Q: The target is pig macrophage migration inhibitory factor: MPMFVVNTNVPRASVPDGFLSELTQQLVQAMGKPAQYIAVHVVPDQLMAFGGSSEPCALCSLHSIGKIGGAQNRSYSKLLCGLLAERLRISPDRIYINYYDMNAANVGWNGSTFA

The starting antibody Fv, with chains H: and L: each numbered sequentially, is: VH: EVKLHQSGAELVNPGASVKISCKAPGYDPTMPYTEWVKQRPGHGLEWIGEIDDVYGTTNYNEKFKDKATFTADTSSNTAYMQLSSLTSDDSAVYYCAKSRFGYWGQGTTVTVSS VL: DIELTQSPSSMYASLGERVTITCKASQDVRRWLNWFQQKPGKSPKTLIYHASLLMDGVPSRFSGSGSGQDYSLIISSLEFEDMGIYYCLQSYKSPSTFGGGTKLELK

Predicted structure:
């Protein structure tokens, strides 16, 4: 059930056509979760500031049932900040990613929960 | 430290082609682009272009679009630049770089005989 | 193409001296500006990326600053190993372009 959301002030035209697929595959590798249960959402063209500046930035979240923790999150931050920097030209020091370890009972899918 | 290894020096005849390799130590999804740079005394450094090693898409400096061709082999973590129709103006040191010029190869000297 | 003009083209400095090298871009490069060092017969070594971020393993005496069109590389206390040629480079707009270099020599 990984859900990764990127909110950014980067223009839609600057988002590569293959970026959603790339994020999905990298999350498969990093988290060991099947691609069919990974959801990725990139939200460009947003009105945003980071440190009082409107230069490129991103506010992100990663929700998952398990696979969230101190050492894992540092690894995810390196991967995801690196991808955002290379593909969207966002400096890593202007990216926040919030990590959420979800209880299976609190995630709905296919008319039920993962509990 | 990322260490990029380029193929060895080339001595070639005018009109020939040469293919330079750039091998990364392993796959890193945060470094998908390989940049290529030419350096000659008196001409400084010139960006030749880049290839997205993952998708194979290329972006060439207009000056070099008829001179250079980029390819990449993801199974070997190696990018290639082929230089065609060589002339004395192509004699230079050629560098690859990754991570938007964060890491550089050791350089490949190409000498086109007169 | 975005032109990068470095100043000075060459300089002499003493060990322990504070050194400043500047790079002026012909248009705003939005801090997508790197600094790298090249020693004779050696490959480039990047010191600073995105105007002010230090590459891993680069001594903290190196720093970068600037925005818009005006950027600086600073060596707070010159060491013998810092001799070489320093270049700026912009990767904001294609084609990426390079400064003419600054040759730094020890007295």
């Amino acid at each position: 059930m990984p859900m990764f959301v990127v909110n950014t002030n980067v223009p839609r035209a600057s988002v590569p056509d293959g970026f959603l697929s790339e994020l999905t595959q990298q999350l498969v590798q990093a988290m060991g979760k099947p691609a069919q249960y990974i959801a990725v959402h990139v939200v460009p063209d947003q009105l945003m500031a980071f440190g009082g500046s409107s230069e490129p930035c991103a506010l992100c979240s990663l929700h998952s049932i398990g696979k969230i923790g101190g050492a894992q999150n540092r690894s995810y931050s390196k991967l995801l900040c690196g991808l955002l920097a290379e593909r969207l030209r966002i400096s890593p020091d202007r990216i926040y990613i919030n990590y959420y370890d979800m209880n299976a009972a609190n995630v709905g899918w296919n008319g039920s929960t993962f509990a | 430290e990322v260490k990029l290894h380029q193929s060895g020096a080339e001595l070639v005849n005018p009109g020939a082609s040469v293919k330079i390799s750039c091998k990364a130590p392993g796959y890193d999804p945060t470094m998908p682009y390989t940049e290529w740079v030419k350096q000659r005394p008196g001409h400084g450094l010139e960006w030749i272009g880049e290839i997205d090693d993952v998708y194979g898409t290329t972006n060439y400096n207009e000056k070099f679009k008829d001179k250079a061709t980029f390819t990449a082999d993801t199974s070997s973590n190696t990018a290639y630049m082929q230089l065609s129709s060589l002339t004395s103006d192509d004699s230079a040191v050629y560098y690859c770089a990754k991570s938007r010029f964060g890491y550089w190869g050791q350089g490949t000297t190409v000498t086109v005989s007169s | 193409d975005i032109e990068l003009t470095q100043s000075p083209s060459s300089m002499y400095a003493s060990l322990g001296e504070r050194v400043t090298i500047t790079c002026k871009a012909s248009q705003d490069v939005r801090r997508w500006l790197n600094w790298f060092q090249q020693k004779p017969g050696k490959s480039p070594k990047t010191l600073i990326y995105h105007a002010s971020l230090l590459m891993d393993g680069v001594p903290s005496r190196f720093s970068g600053s600037g925005s818009g069109q005006d950027y600086s590389l600073i060596i707070s206390s010159l060491e013998f190993e810092d001799m070489g040629i320093y270049y700026c480079l912009q990767s904001y707009k294609s084609p990426s372009t390079f400064g003419g270099g600054t040759k730094l020599e020890l007295k």

A: Every structure and outcome here is a prediction, with no binding measurements behind it.

Q: The first design combines H:V54E, H:Y55L and L:S91D. H:Val54 grazes target Arg87, H:Tyr55 lies against Gly18 and Arg87 and hydrogen-bonds to the Gly18 backbone, and L:Ser91 makes a backbone hydrogen bond with Arg89. What happens?

A: It is predicted to bind far more weakly, and no reliable complex emerges. Leucine lacks tyrosine's ring and hydroxyl, but the two new acids could also be responsible.

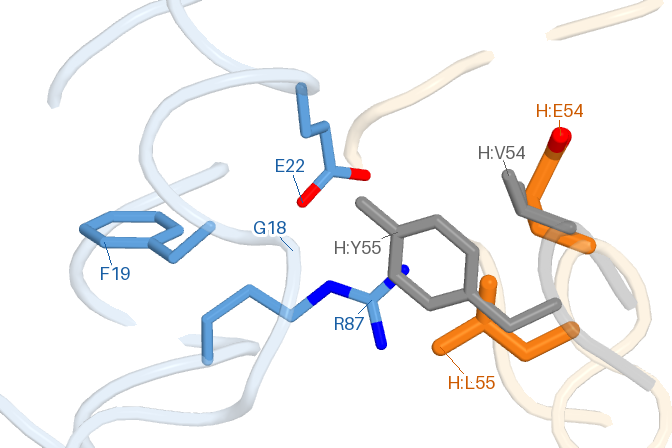
H:Y55L and H:V54E near target Gly18, Phe19, Glu22 and Arg87, with old side chains gray, new ones orange and target residues blue. The close-ups each come from a single predicted structure, whose polar contacts are dashed; the discussion ignores those that don't recur across predictions.

Q: What about H:Y33W with L:Y92W? H:Tyr33 hydrogen-bonds to target Arg87, and L:Tyr92 brushes Arg89.

A: The pair is predicted to be deleterious, with the binding geometry uncertain. Either tryptophan may be too bulky.

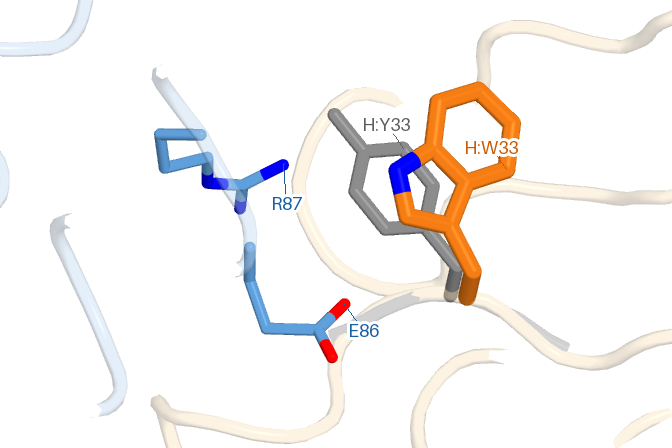
H:Y33W beside target Glu86 and Arg87.

Q: H:Y33F removes that same hydrogen bond, and comes with L:H50Y, whose histidine packs against and hydrogen-bonds to target Ser91. How do they fare?

A: This design is predicted to bind more tightly and becomes the running best. H:Phe33 only skims Glu86 and Arg87, while L:Tyr50 keeps the packing on Ser91. Both hydrogen bonds seem dispensable, though the contacts don't explain the gain.

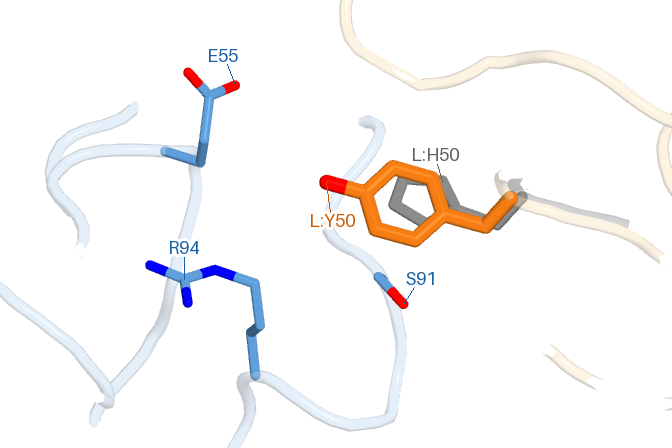
L:H50Y with target Glu55, Ser91 and Arg94.

Q: Next come H:R100K and L:Y50A. H:Arg100 forms a salt bridge with target Glu86, hydrogen-bonds to its backbone and packs against Arg89 despite their like charges. L:Tyr50 rests on target Ser91.

A: Much weaker binding is predicted, with no dependable placement. Lysine keeps the charge but loses arginine's flat, multi-donor tip, and alanine removes a ring, so two contact points may suffer together.

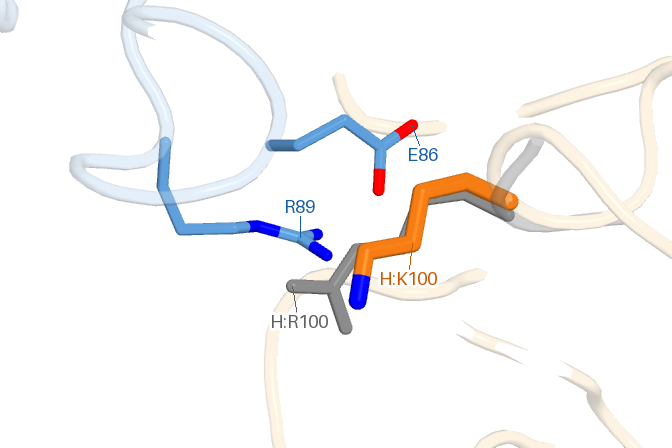
H:R100K beside target Glu86 and Arg89.

Q: And H:S99K with L:R31Y? H:Ser99 just reaches target Glu86, and L:Arg31 has no consistent contact.

A: These edits are predicted to be beneficial, and both join the running best. L:Tyr31 packs against Glu55, while H:Lys99 lightly touches Gly82 and Glu86. The added packing may help, as may a positive charge near Glu86.

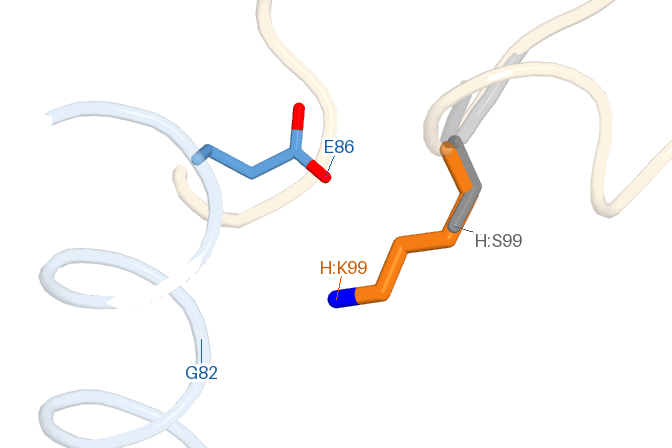
H:S99K near target Gly82 and Glu86.

Q: H:F33E and L:L53W replace a phenylalanine that skims target Glu86 and Arg87 and a leucine lying against Asp93. What follows?

A: The design is predicted to bind far more weakly and cannot be placed with confidence. The glutamate might be repelled by Glu86, or the tryptophan might crowd Asp93.

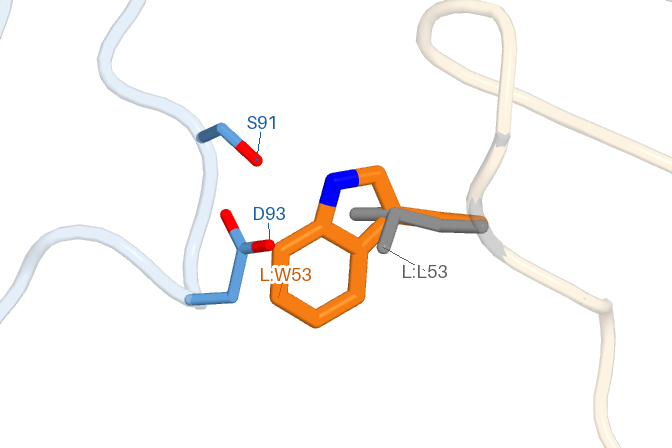
L:L53W, overlaid on the earlier design's pose, with target Ser91 and Asp93.

Q: What of H:Y27R, H:Y55N and H:K99T? H:Tyr27 hydrogen-bonds to target Gln26. H:Tyr55 now covers Pro16, Gly18, Glu22 and Arg87 and hydrogen-bonds to Glu22. H:Lys99 grazes Gly82 and Glu86.

A: Together they are predicted to be strongly deleterious, leaving the complex ill defined. Asparagine is probably too small to cover the tyrosine's patch, though its effect isn't isolated.

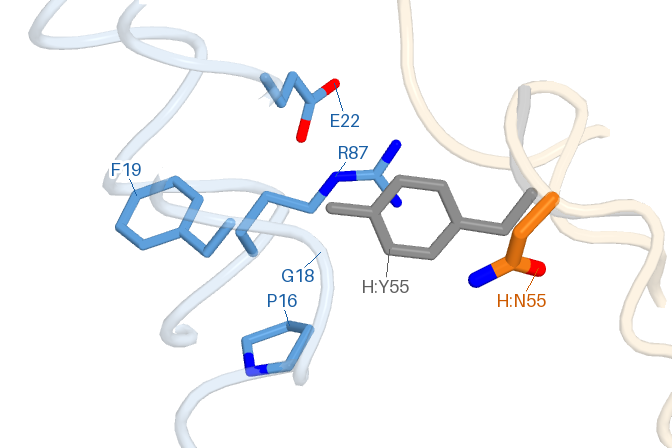
H:Y55N, overlaid on the earlier pose, with target Pro16, Gly18, Phe19, Glu22 and Arg87.

Q: Now take H:T30N, L:W32L and L:Y50H. H:Thr30 sits against target Leu79 and Gly82, L:Trp32 against Arg89, and L:Tyr50 against Ser91.

A: Binding is predicted to be much weaker, with no trustworthy arrangement. Three packing contacts change at once. Asparagine may be too polar for Leu79, and leucine offers Arg89 no aromatic face.

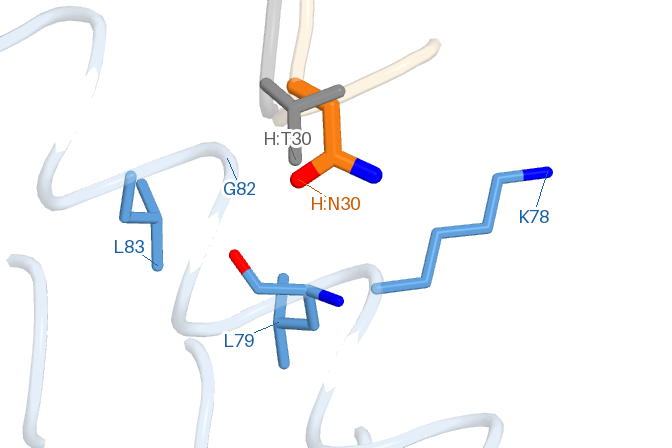
H:T30N, overlaid on the earlier pose, with target Lys78, Leu79, Gly82 and Leu83.

Q: How about L:Y31F and L:L53R, where the tyrosine packs against target Glu55 and the leucine against Asp93?

A: This design is predicted to bind more weakly. L:Arg53 keeps the packing and adds a salt bridge to Asp93 and a hydrogen bond to target Ser91, but L:Phe31 loses steady contact. The tyrosine's hydroxyl may matter near Glu55, or the arginine's new bonds may not repay the cost of shedding water.

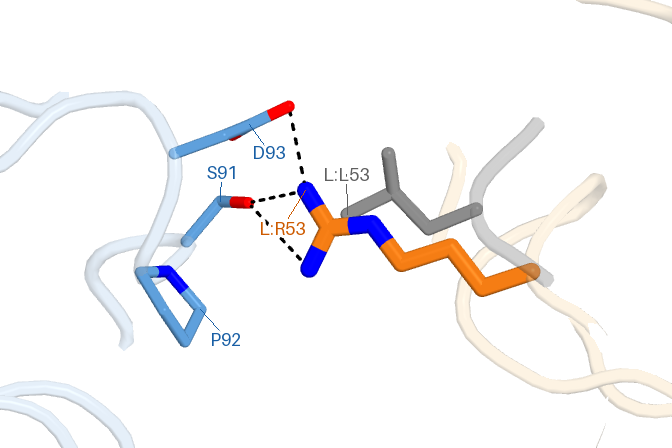
L:L53R with target Ser91, Pro92 and Asp93.

Q: H:P29V changes a proline nestled against target Gln26 and Leu79, and H:Y55K changes the tyrosine spanning Pro16, Gly18, Glu22 and Arg87. The result?

A: The pair is predicted to be highly deleterious, and the model finds no convincing fit. Valine may loosen the loop, while lysine loses the ring and could bring a positive charge close to Arg87.

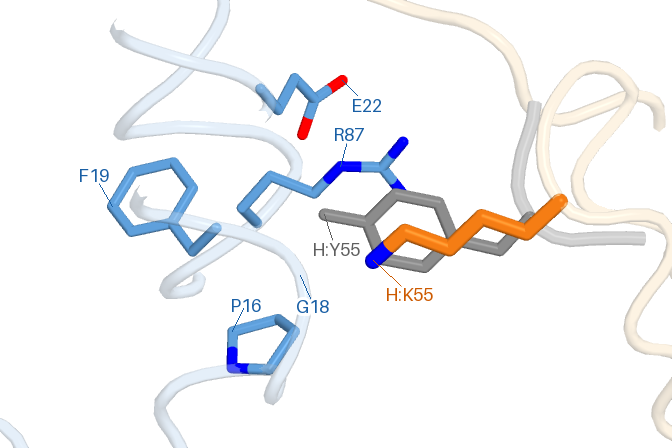
H:Y55K, overlaid on the earlier pose, with target Pro16, Gly18, Phe19, Glu22 and Arg87.

Q: What if H:Y55F accompanies H:R100K? The tyrosine hydrogen-bonds to target Glu22 besides packing, and the arginine grips Glu86 and leans on Arg89.

A: Weaker binding is predicted. H:Phe55 still packs against Gly18, Glu22 and Arg87, but loses Pro16 and the hydrogen bond. H:Lys100 loses both bonds to Glu86 while staying beside the like-charged Arg89. Even these conservative edits remove polar contacts, which probably accounts for the decline.

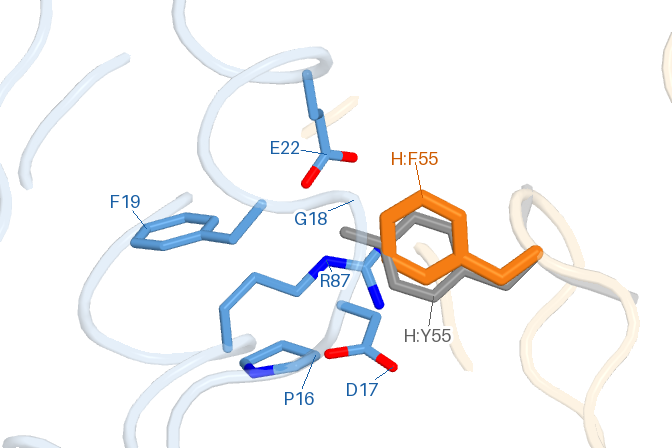
H:Y55F with target Pro16, Asp17, Gly18, Phe19, Glu22 and Arg87.

Q: Consider H:Y27N, H:D53P and L:S52R. H:Tyr27 hydrogen-bonds to target Gln26, while H:Asp53 and L:Ser52 make no lasting contact.

A: The design is predicted to bind more tightly, so the running best takes all three. L:Arg52 forms a salt bridge with Asp93, and H:Tyr55 gains a hydrogen bond to the Phe19 backbone. Neither H:Asn27 nor H:Pro53 steadily touches the target. The salt bridge may help, and the proline may brace the loop carrying H:Tyr55, but the credit can't be divided.

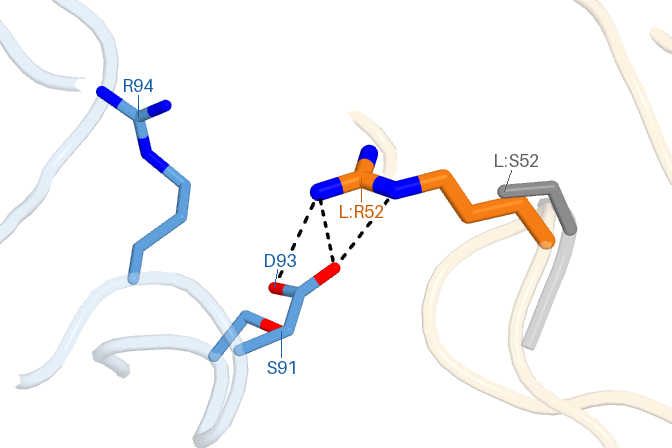
L:S52R with target Ser91, Asp93 and Arg94.

Q: Then there are H:P29T and L:S91R. The proline packs against target Gln26 and Leu79, and the serine now has two hydrogen bonds to Arg89, one involving backbone.

A: They are predicted to be strongly deleterious. H:Thr29 trades the packing for a hydrogen bond to Gln26. L:Arg91 keeps only the backbone bond and puts positive charge beside Arg89. Elsewhere, H:Thr30 loses Gly82, H:Pro32 loses Glu86 and H:Tyr55 loses Phe19, suggesting that repulsion or a looser loop shifts the interface.

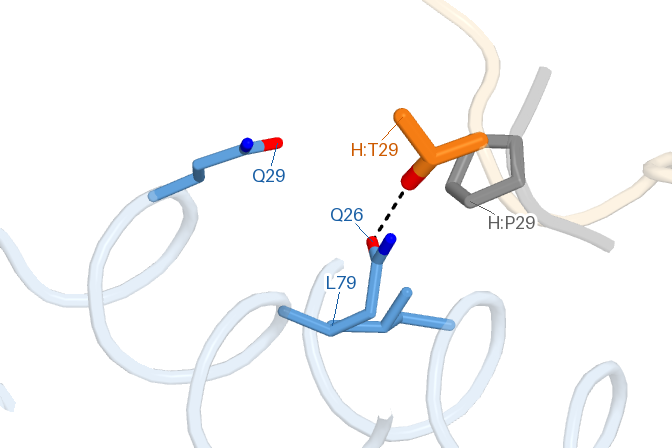
H:P29T with target Gln26, Gln29 and Leu79.

Q: What do L:Y50R, L:R52Y and L:L53F do? The old residues respectively pack against target Ser91, form a salt bridge with Asp93 and pack against Asp93.

A: This combination is predicted to bind more weakly. L:Arg50 hydrogen-bonds to target Ser91 and packs against it and Pro92, and L:Phe53 stays on Asp93, but L:Tyr52 has no stable contact. The H:Tyr55 bond to Phe19 and one L:Ser91 bond to Arg89 also vanish. Losing these and the salt bridge plausibly outweighs the additions.

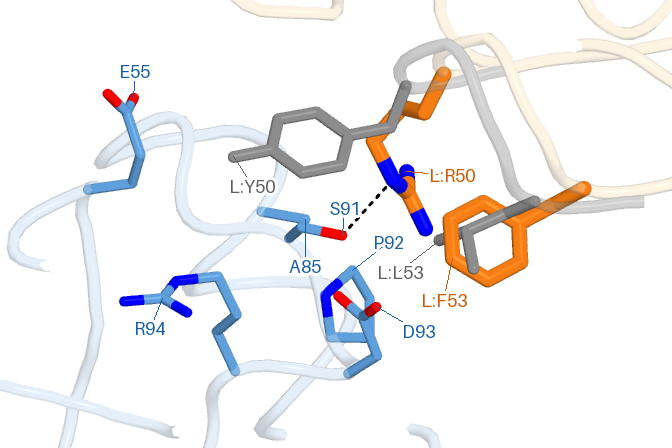
L:Y50R and L:L53F with target Glu55, Ala85, Ser91, Pro92, Asp93 and Arg94.

Q: H:D52W and H:R100S replace the salt-bridge partners of target Arg87 and Glu86, respectively. How does that go?

A: Far weaker binding is predicted, without a credible bound structure. Neither replacement is charged, so losing both neighboring salt bridges is a likely cause.

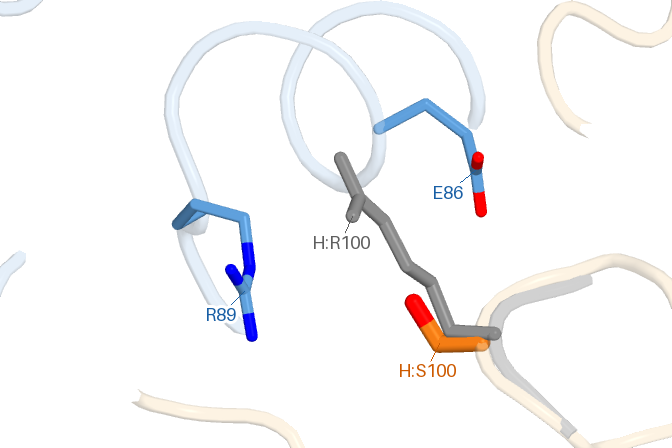
H:R100S, overlaid on the earlier pose, with target Glu86 and Arg89.

Q: And H:Y55R with L:Y50H? H:Tyr55 covers its patch and hydrogen-bonds to target Phe19 and Glu22, while L:Tyr50 lies on Ser91.

A: The edits are predicted to be very deleterious, and the placement is uncertain. The starting design accommodates L:His50, so suspicion falls more on H:Arg55, which could be repelled by Arg87.

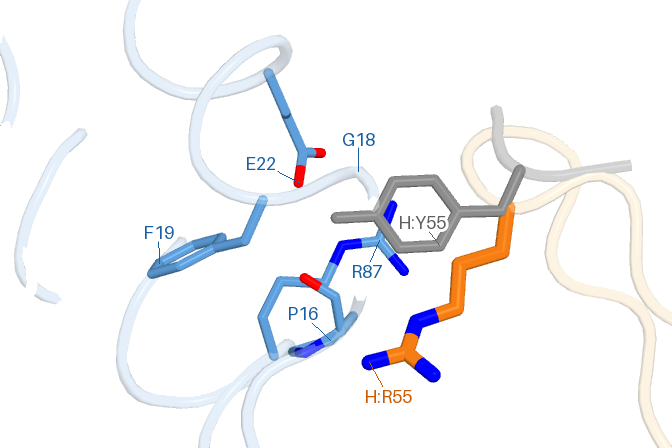
H:Y55R, overlaid on the earlier pose, with target Pro16, Gly18, Phe19, Glu22 and Arg87.

Q: Which design is best overall?

A: The one carrying H:Y27N, H:Y33F, H:D53P, H:S99K, L:R31Y, L:H50Y and L:S52R. It is predicted to bind far more tightly than the start, with a confidently modelled interface: VH: EVKLHQSGAELVNPGASVKISCKAPGNDPTMPFTEWVKQRPGHGLEWIGEIDPVYGTTNYNEKFKDKATFTADTSSNTAYMQLSSLTSDDSAVYYCAKKRFGYWGQGTTVTVSS VL: DIELTQSPSSMYASLGERVTITCKASQDVRYWLNWFQQKPGKSPKTLIYYARLLMDGVPSRFSGSGSGQDYSLIISSLEFEDMGIYYCLQSYKSPSTFGGGTKLELK

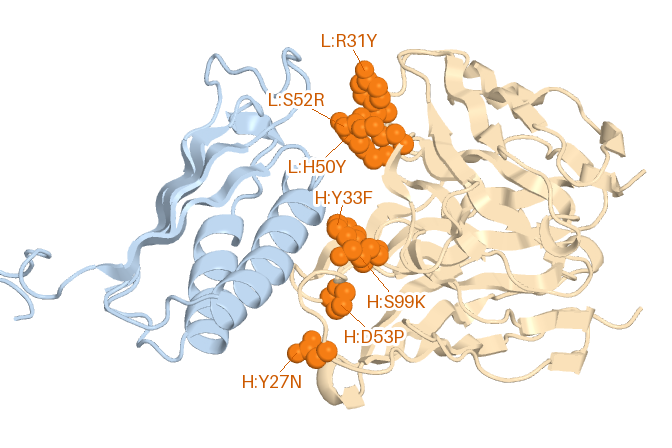
The final complex, with the target pale blue, the binder pale orange and the changed side chains as orange spheres.

Q: What does this target want from a binder?

A: The predictions favor complementary charges at its center: H:Arg100 for target Glu86 and H:Asp52 for Arg87. Target Arg89 suits the aromatic face of L:Trp32 and the small, hydrogen-bonding L:Ser91.

On the heavy-chain side, they favor a tyrosine at H:55, supplying both packing and hydrogen bonds around target Gly18 to Glu22. Compact H:Pro29, H:Thr30 and H:Pro32 fit against the helices, with phenylalanine alongside at H:33. On the light-chain side, L:Tyr31 and L:Arg30 meet target Glu55, L:Tyr50 covers Ser91, and L:Arg52 and L:Leu53 engage Asp93.

They argue against replacing H:Tyr55, H:Arg100 or H:Pro29, adding tryptophans at the positions tried, or placing more positive charge beside target Arg87 and Arg89. Because every design changes several residues, these preferences are inferences from combinations.